Binding a Mixed Greasy and Polar Surface on NusB: Worked Problems

How does a small protein hold a surface that is neither cleanly greasy nor cleanly polar? The target is the transcription antitermination protein NusB from Aromatoleum aromaticum. At the chosen site, target helices offer Tyr19, Leu23, Pro80, Val81 and Tyr115, interspersed with Gln16, Gln20, Ser24, His34, Gln37 and Glu77, while nearby loops add Asn26, Val38, Ser39, Leu78 and Ser79. A binder must cover the nonpolar patches without stranding the polar groups between them.

The binder is a 70-residue miniprotein that meets this surface mainly with three strands. Strand 1 carries residues 5 to 14, strand 2 residues 22 to 26, and strand 3 residues 31 to 35; residue 29 sits in the loop between the last two. Structures and effects alike are computed by a structure prediction model, not measured. Each design below alters the reference, which is the best design so far and is replaced only when a new design is predicted to do better. The first reference is the starting design.

Target sequence: MSSKAARRRAREFALQGIYQWLLSANSMLLIEEHVSQVSGFDKADRELFISLLRGTLNNVDDLQAEFAPFIHRAVHELSPVERAILLLATHELKHNLDTPYRVIINEAIELAKSYGGTDGHRFVNGVLDKLATQLRVTEVSAGRS
Starting binder sequence: MKKVKYEAIDAFKDGDGRLWLNLLLLVNNEFVMLEEPAKDEEDYKEKLKEFKEIVKEAKEEEKKEKKKKK

The predicted pose of the binder on its target:
């Protein structure tokens, strides 16, 4: 089992890969190669990184359809940073059921703070709170404080 | 041999019609992701100049690191 720090790094690198995909014509395989060469990649959970990147990029249209009702604009009107974070977090909410939804949302907010504009994390938080009520119904109902 | 793997500066217009600039830079094992809103056309040009300077500085920093490797 990998550490929380190694999993956080895997999410950061997956975000970098998704962002590259959104801004370029690079293939998924080339993106994996590019990101794996970034300093600090050896400290990341490699299995999680590959799962997140490939799971997201192979399912972009479906993942976008999941969060689209909650963004109140066209997907192409999202910043690439926000779009990449929402794609990643939606993938985790749908498929990584062993990860609590609050962890997924907190990690997405931290990514938005690190890479996005001043208020992007508030937007991301609002969208993911609503999305979690759809994708994690039982967990959200039980976990309200 | 060049170590710049990829660079891109791109723009998008959000739902309120604001123009945004995005930077992607992958240079010598460093990955940079930035986005900035532009207030108007003049601010857009200024931020574009700033992004180009970031790319230039990253390429110059890569050059200096190669010189230190002896």
């Amino acid at each position: 089992m990998s550490s929380k720090a190694a999993r956080r790094r895997a999410r950061e690198f997956a975000l970098q890969g998704i962002y590259q995909w959104l801004l370029s014509a690079n293939s998924m395989l080339l993106i994996e190669e590019h990101v794996s060469q970034v300093s600090g990649f050896d400290k990341a959970d490699r299995e999680l990184f590959i799962s997140l990147l490939r799971g997201t990029l192979n399912n972009v249209d479906d993942l976008q359809a999941e969060f689209a009702p909650f963004i109140h604009r066209a997907v192409h009107e999202l910043s690439p940073v926000e779009r990449a974070i929402l794609l990643l977090a939606t993938h985790e909410l749908k498929h990584n059921l062993d990860t609590p939804y609050r962890v997924i949302i907190n990690e997405a907010i931290e990514l938005a703070k690190s890479y996005g504009g001043t208020d992007g994390h508030r937007f991301v938080n609002g969208v993911l709170d609503k999305l979690a009520t759809q994708l994690r119904v039982t967990e959200v109902s039980a976990g309200r404080s | 041999m060049k170590k710049v793997k990829y660079e891109a500066i791109d723009a998008f217009k959000d739902g309120d019609g604001r123009l945004w600039l995005n930077l992607l830079l992958l240079v010598n094992n460093e990955f940079v992701m930035l986005e900035e809103p532009a207030k108007d056309e003049e601010d857009y040009k200024e931020k574009l100049k700033e992004f180009k300077e970031i790319v230039k500085e990253a390429k110059e920093e890569e050059k200096k690191e190669k010189k230190k490797k002896k």

1. Problem: Three mutations are made together: Tyr6→Trp on strand 1, and Phe31→Asn and Glu35→Asp on strand 3. Can the site take a larger ring, a small amide and a shorter acid? Solution: Predicted affinity falls sharply, and the reference stands. In the reference, Tyr6 lies against target Ser24, Phe31 covers Gln16 and Tyr19, and Glu35 hydrogen-bonds to Ser79 and touches Val81. The new model is too uncertain to show replacement contacts. Asn31 probably hurts by giving up a nonpolar ring, but the three effects cannot be separated.

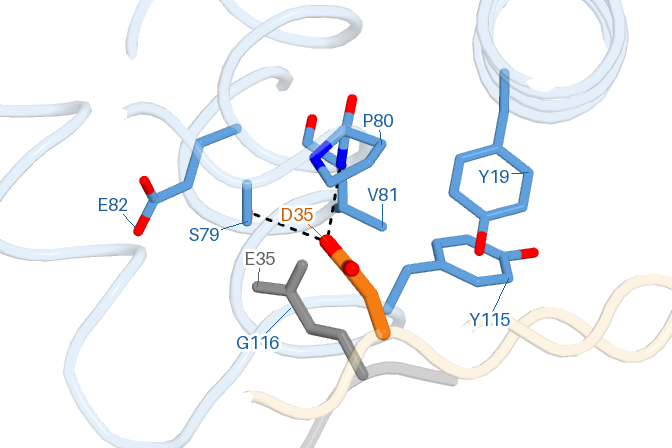
Glu35→Asp in close-up, with the old side chain gray, the new one orange and target residues blue, including Ser79, Val81 and Tyr19. These views use one predicted model apiece and draw its polar contacts as dashes; the text goes by what most predictions agree on, which may be fewer bonds.

2. Problem: On strand 1, Lys5→Ile trades a charge for a nonpolar side chain, and Phe12→Tyr adds a hydroxyl to a ring. Does either change suit the surface? Solution: Predicted binding is improved, and this design becomes the reference. Lys5 hydrogen-bonds to target Gln37; Ile5 instead packs against His34 and Gln37. Tyr12 keeps Phe12's contacts with Leu78, Ser79 and Pro80 and adds Glu77. Elsewhere, Tyr6 gains contact with Gln20 and a hydrogen bond to Asn26, while backbone hydrogen bonds from Leu23 to Tyr19 and from Asn29 to Ser39 disappear. A ring with a polar edge plausibly suits this mixed patch, though the gain belongs to the pair.

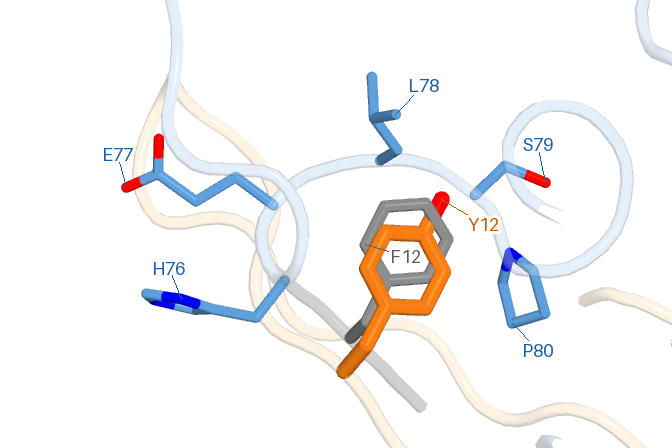
Phe12→Tyr beside target residues Glu77, Leu78, Ser79 and Pro80.

3. Problem: Ile5→Lys restores the original charge at position 5, while Tyr12→Leu replaces the ring with a branched aliphatic chain. Is bulk alone enough at position 12? Solution: This design is predicted to bind far more weakly, so the reference is kept. Ile5 had packed on target His34 and Gln37, and Tyr12 on Glu77, Leu78, Ser79 and Pro80; the model gives no reliable view of what follows. Since Lys5 was present in the starting design, the loss of the aromatic ring is a reasonable suspect, but not a proven one.

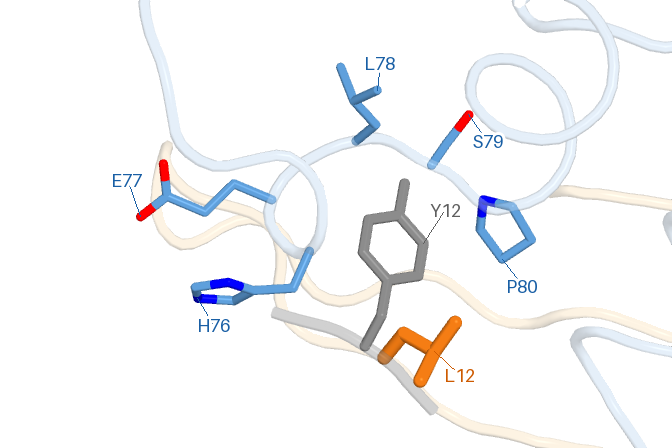
Tyr12→Leu beside target residues Glu77, Leu78, Ser79 and Pro80.

4. Problem: Two strand 3 residues change: Phe31→Tyr gains a hydroxyl, and Glu35→His swaps an acid for an imidazole. Does strand 3 welcome the extra polarity? Solution: The pair is predicted to diminish binding severely, and it is not adopted. Phe31 packs on target Gln16, and Glu35 hydrogen-bonds to Ser79; neither new side chain is placed with confidence. The added hydroxyl may be unwelcome where a plain ring sat, yet the loss of the acid could matter as much.

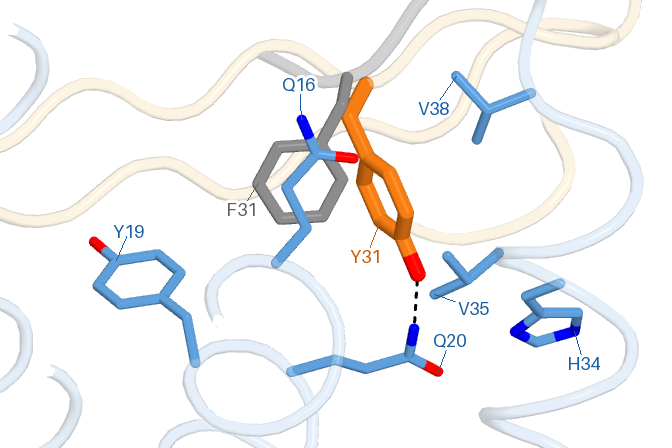
Phe31→Tyr near target residues Gln16, Tyr19, Gln20 and Val38.

5. Problem: Ile5→Lys and Tyr12→Phe return strand 1 to its starting residues, while Met33→Ile changes the middle of strand 3. What does the third mutation add? Solution: Predicted affinity drops by a large margin, and the reference is unchanged. Ile5 and Tyr12 give up their established contacts, and Met33 had packed on target Tyr19, Val81 and Tyr115. This design differs from the starting one only at position 33, yet it loses the well-defined interface the starting design had. That points to Met33→Ile as a cost in itself, perhaps because Ile is shorter and less flexible.

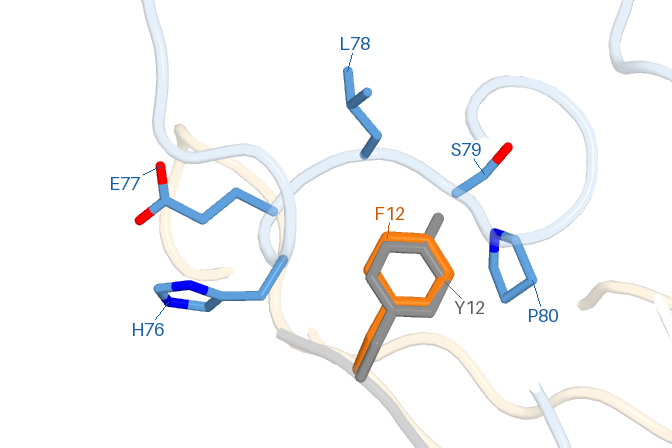
Tyr12→Phe beside target residues Glu77, Leu78, Ser79 and Pro80.

6. Problem: Asn22→Pro puts a proline into strand 2, and Asn29→Gly removes a side chain from the loop. Can the backbone tolerate both? Solution: Predicted binding is greatly reduced, so neither mutation is carried forward. Asn22 hydrogen-bonds to target Tyr19 and packs on Pro80, while Asn29 only grazes Ser39. The modelled interface loses its definition. Proline has no backbone N-H to offer and fits poorly in strands, which makes it the likelier culprit, though the pair does not prove it.

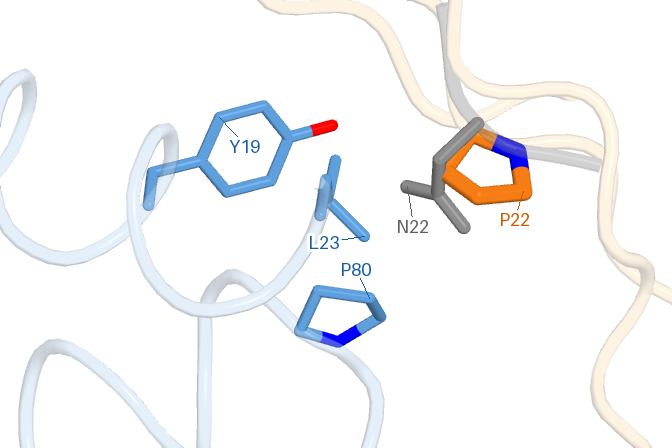
Asn22→Pro near target residues Tyr19, Leu23 and Pro80.

7. Problem: Neighbors on strand 1 change: Asp10→Ala removes a charge, and Ala11→Ser adds a small hydroxyl. Which matters to the target, if either? Solution: The design is predicted to bind more tightly and becomes the reference. Asp10 rests against target Leu23, and Ala10 does the same without a charge; residue 11 makes no lasting contact before or after. A neutral, nonpolar side chain is a more natural partner for leucine, which may explain the gain.

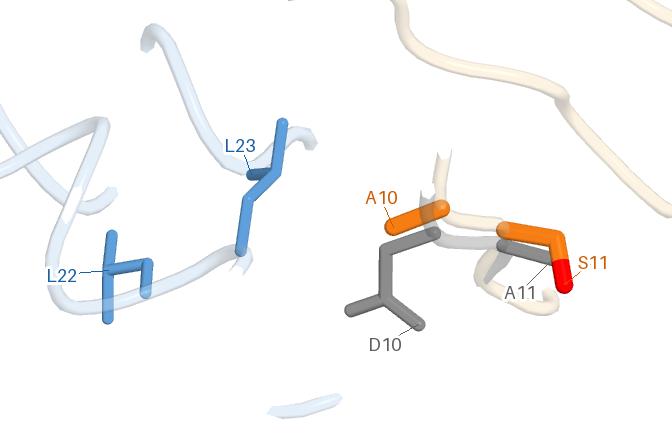
Asp10→Ala and Ala11→Ser near target residues Leu22 and Leu23.

8. Problem: Tyr6→Phe strips a hydroxyl from strand 1, and Leu26→Ile reshapes an aliphatic side chain on strand 2. Is the hydroxyl worth keeping? Solution: The two mutations together are predicted to boost binding, and they are kept. Tyr6 packs on target Gln20, Ser24, Asn26 and His34 and hydrogen-bonds to Asn26; Phe6 loses only the hydrogen bond. Leu26 packs on His34, Val35 and Val38, whereas Ile26 makes lighter contact with Gln20, His34 and Val38. Phe31 now also reaches Val38. The ring seems to matter more than its hydroxyl, but the contacts do not fully account for the improvement.

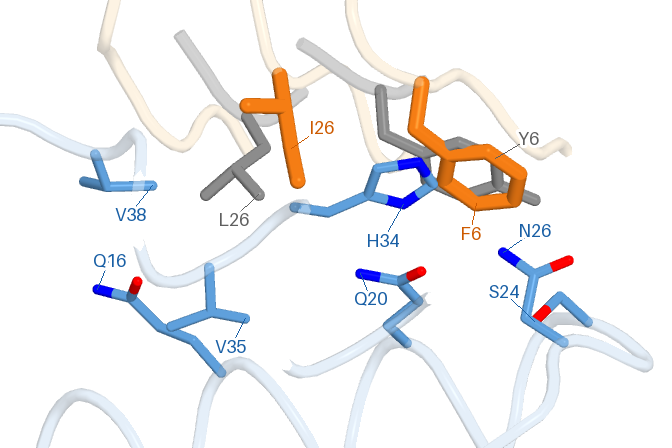
Tyr6→Phe and Leu26→Ile near target residues Gln20, Ser24, Asn26, His34 and Val38.

9. Problem: Lys13→Phe places a ring near the end of strand 1, and Phe31→Lys places a charge on strand 3. Can aromatic and charge trade places? Solution: Predicted affinity falls steeply, and the reference holds. Lys13 had only brushed target His76 and Glu77, but Phe31 had packed on Gln16, Tyr19 and Val38. No dependable new contacts emerge. A charged side chain is a poor substitute for a ring against Tyr19 and Val38, so Lys31 likely contributes much of the loss.

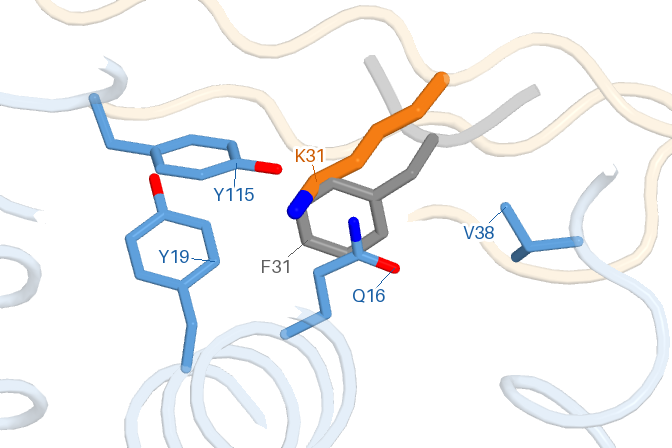
Phe31→Lys, laid onto the earlier design's pose, near target residues Gln16, Tyr19, Val38 and Tyr115.

10. Problem: Ile5→Arg and Asp14→Leu alter strand 1, and Leu24→Val trims strand 2. How do a new charge, a lost charge and a shorter side chain combine? Solution: They are predicted to weaken binding heavily, and the design is set aside. Ile5 packs on target His34 and Gln37, Leu24 on Tyr19 and Gln20, and Asp14 lies only lightly against Glu77. The new arrangement cannot be read with confidence. Val24 has less surface to offer than Leu24, one possible reason among three changes.

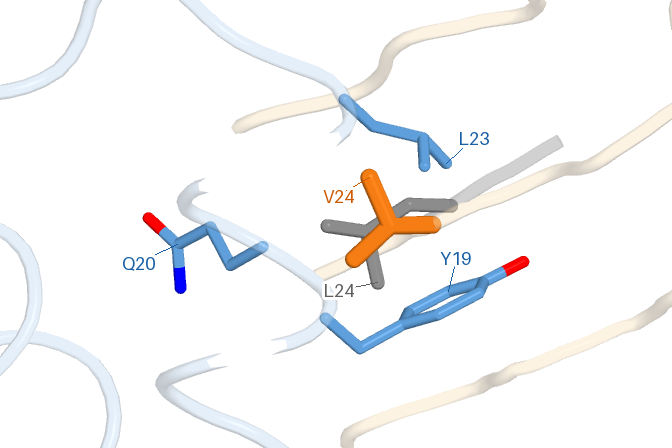
Leu24→Val near target residues Tyr19, Gln20 and Leu23.

11. Problem: Leu24→His makes a strand 2 position polar, and Glu35→Ser shortens a strand 3 side chain and removes its charge. Can polar groups serve at both places? Solution: Predicted binding is much reduced, leaving the reference in place. Leu24 had covered target Tyr19 and Gln20, and Glu35 had hydrogen-bonded to Ser79; the model settles on no clear substitute for either. Exchanging a nonpolar side chain for imidazole probably suits Tyr19 less well, but Ser35 may share the blame.

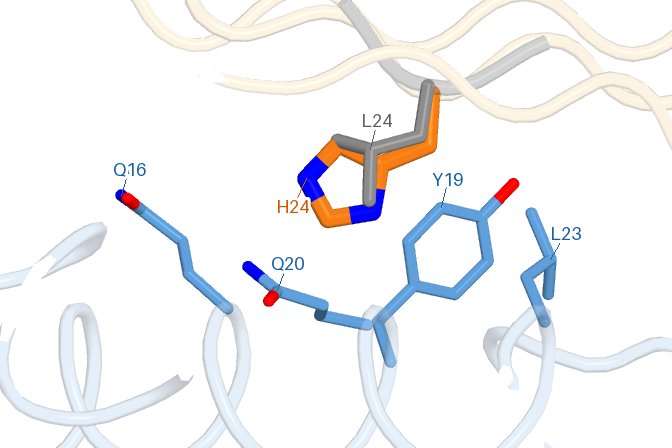
Leu24→His near target residues Gln16, Tyr19, Gln20 and Leu23.

12. Problem: On strand 1, Phe6→Ser replaces a ring with a small hydroxyl, and Asp14→Lys reverses a charge. Can a hydrogen bond stand in for packing? Solution: The design is predicted to bind far more weakly and is not carried forward. Here the new contacts are visible. Ser6 hydrogen-bonds to target Gln20 and still touches His34, but loses Ser24 and Asn26. Lys14 sits near Arg73, a like charge. Ala8 gains contact with Leu23 and Ile26 with His34, without rescuing the result. Lost ring surface and charge repulsion are both plausible causes.

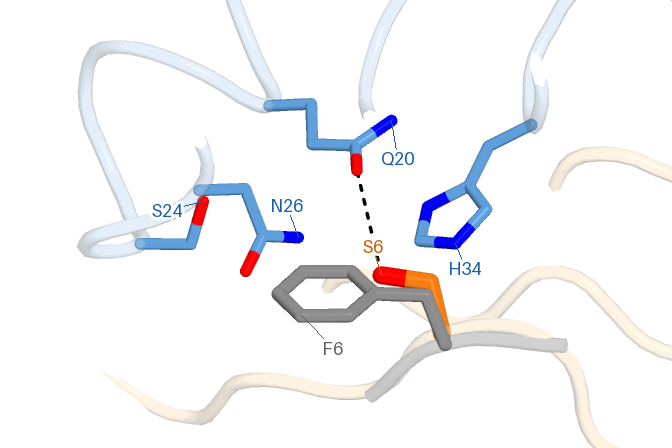
Phe6→Ser near target residues Gln20, Ser24, Asn26 and His34.

13. Problem: Three strand 1 residues change: Ile5→Val, Phe6→Leu and Tyr12→His. Do smaller relatives and a different ring preserve the face? Solution: Predicted affinity declines strongly, and the reference remains. Val5 keeps both of Ile5's partners, target His34 and Gln37. Leu6 keeps Gln20 and His34 but loses Ser24 and Asn26, while His12 keeps Ser79 and Pro80 but loses Glu77 and Leu78. Hydrogen bonds from Asn22 to Tyr19 and from Glu35 to Ser79 also vanish. The smaller side chains at 6 and 12 plausibly cover too little, though their shares are unknown.

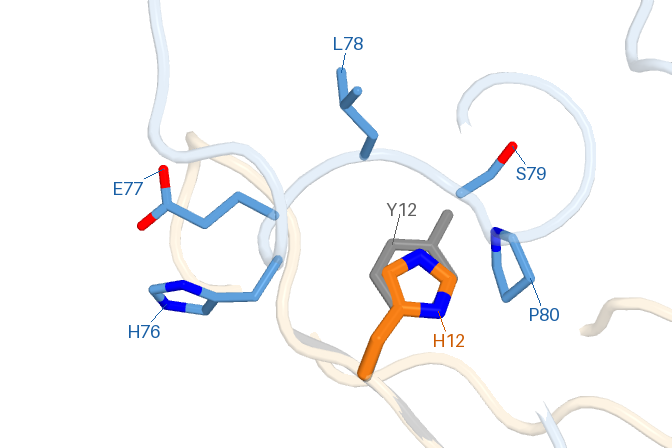
Tyr12→His beside target residues Glu77, Leu78, Ser79 and Pro80.

14. Problem: Ile5→Gln offers an amide on strand 1, and Tyr12→Met offers a long, flexible, nonpolar chain. Can they replace an aliphatic and an aromatic side chain? Solution: Predicted binding suffers a large loss, so both are dropped. Gln5 gains a hydrogen bond to target Gln37 but no longer packs on His34. Met12 retains Glu77, Leu78 and Ser79 but gives up Pro80. New contacts from Asn22 to Tyr19 and from Ile26 to His34 do not compensate. Losing the ring beside Pro80 may matter, but the remaining contacts alone do not explain so large a fall.

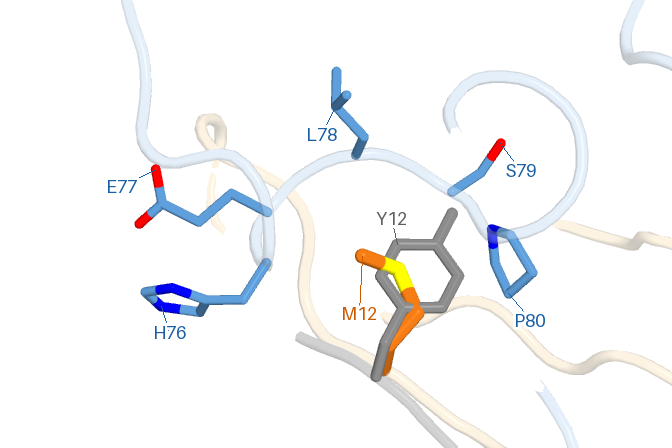
Tyr12→Met beside target residues Glu77, Leu78, Ser79 and Pro80.

15. Problem: Asn29→Gly clears a loop side chain, Leu34→Ile alters strand 3, and Lys70→Gln changes the chain's last residue. Can the loop do its work through backbone alone? Solution: The set is predicted to improve binding and becomes the reference. Asn29 packs on target Ser39 and shares a backbone-to-backbone hydrogen bond with it; Gly29 keeps that bond and adds another from its backbone. Residue 34 goes from a faint touch on Tyr19 to none, and residue 70 makes no lasting contact. Phe31 gains Tyr115, and Glu35's hydrogen bond shifts from Ser79 to Tyr19. Glycine's flexibility may help the loop, but the three mutations are not separated.

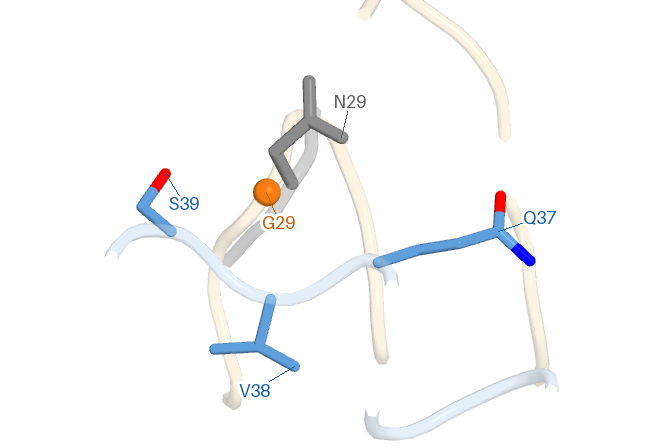
Asn29→Gly near target residues Gln37, Val38 and Ser39.

16. Problem: Tyr12→Leu, Asn22→Met and Glu35→Ile place nonpolar side chains on all three strands. Is more grease better here? Solution: No: predicted binding is sharply diminished, and the reference is retained. Tyr12 had packed on target Glu77, Leu78, Ser79 and Pro80, Asn22 on Pro80, and Glu35 had hydrogen-bonded to Tyr19. The altered interface is not modelled with any certainty. Removing polar groups from a mixed surface probably costs more than the added grease returns, though no single position can be blamed.

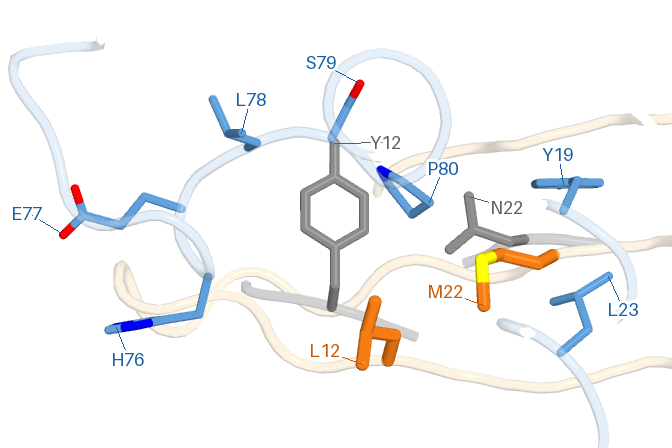
Tyr12→Leu and Asn22→Met near target residues Tyr19, Leu23, Leu78, Ser79 and Pro80.

17. Problem: Asn22→Ile puts a nonpolar side chain on strand 2, and Glu65→Asp shortens an acid on the helix. Does strand 2 gain from the swap? Solution: Predicted binding is essentially unchanged, so the reference is not replaced. Asn22 packs on target Pro80; Ile22 keeps that contact and adds Leu23. Glu35 gains a hydrogen bond to the backbone of Val81, but Phe6 loses Asn26 and Ala10 loses Leu23. Residue 65 has no lasting contact in either form. Gains and losses appear to offset each other.

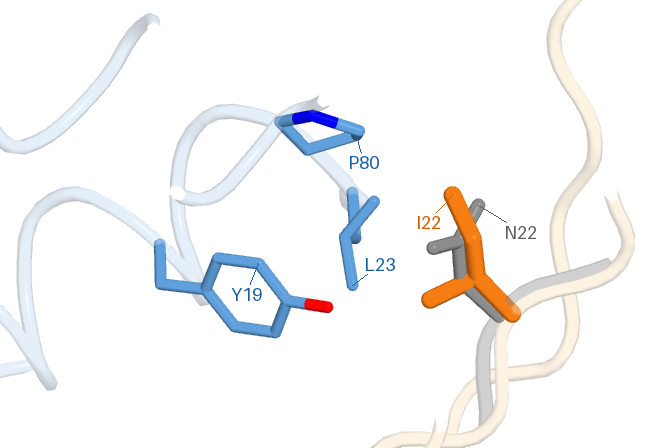
Asn22→Ile near target residues Tyr19, Leu23 and Pro80.

The best design overall is the one from problem 15, with predicted affinity far above that of the starting design.

Final binder sequence: MKKVIFEAIASYKDGDGRLWLNLLLIVNGEFVMIEEPAKDEEDYKEKLKEFKEIVKEAKEEEKKEKKKKQ

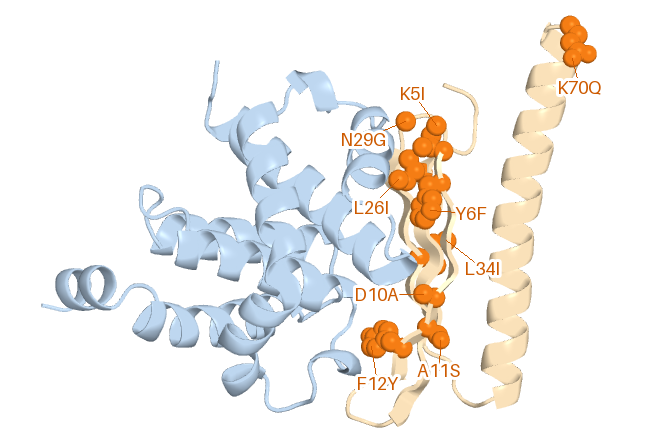
The whole final complex, with the target pale blue, the binder pale orange and the side chains that differ from the start shown as orange spheres.

What does this target want from a binder? The predictions favor a nonpolar face with a few well-placed polar groups. On strand 1, they favor Ile5 against target His34 and Gln37, an aromatic Phe6 over Gln20, Ser24, Asn26 and His34, a small neutral Ala10 on Leu23, and Tyr12 over Glu77 to Pro80. Phe12 serves in the starting design, but Leu, His and Met at 12 appear only in designs that lose heavily, as do Ser, Leu and Trp at 6.

On strands 2 and 3, they favor Leu24 on Tyr19 and Gln20, Phe31 across Gln16, Tyr19, Val38 and Tyr115, and Met33 on Tyr19, Val81 and Tyr115. Glu35 is best left as an acid of that length, since Asp, His, Ser and Ile all accompany large predicted losses. Position 22 accepts Asn or Ile about equally, while proline there looks risky. In the loop, Gly29 can hold Ser39 through its backbone.

The changes to avoid are charge or added polarity at 31, polar or shortened side chains at 24, and the loss of the ring at 6 or 12. These lessons carry doubt, because every design combines mutations and few effects are isolated. Whether any of these designs truly binds remains unknown.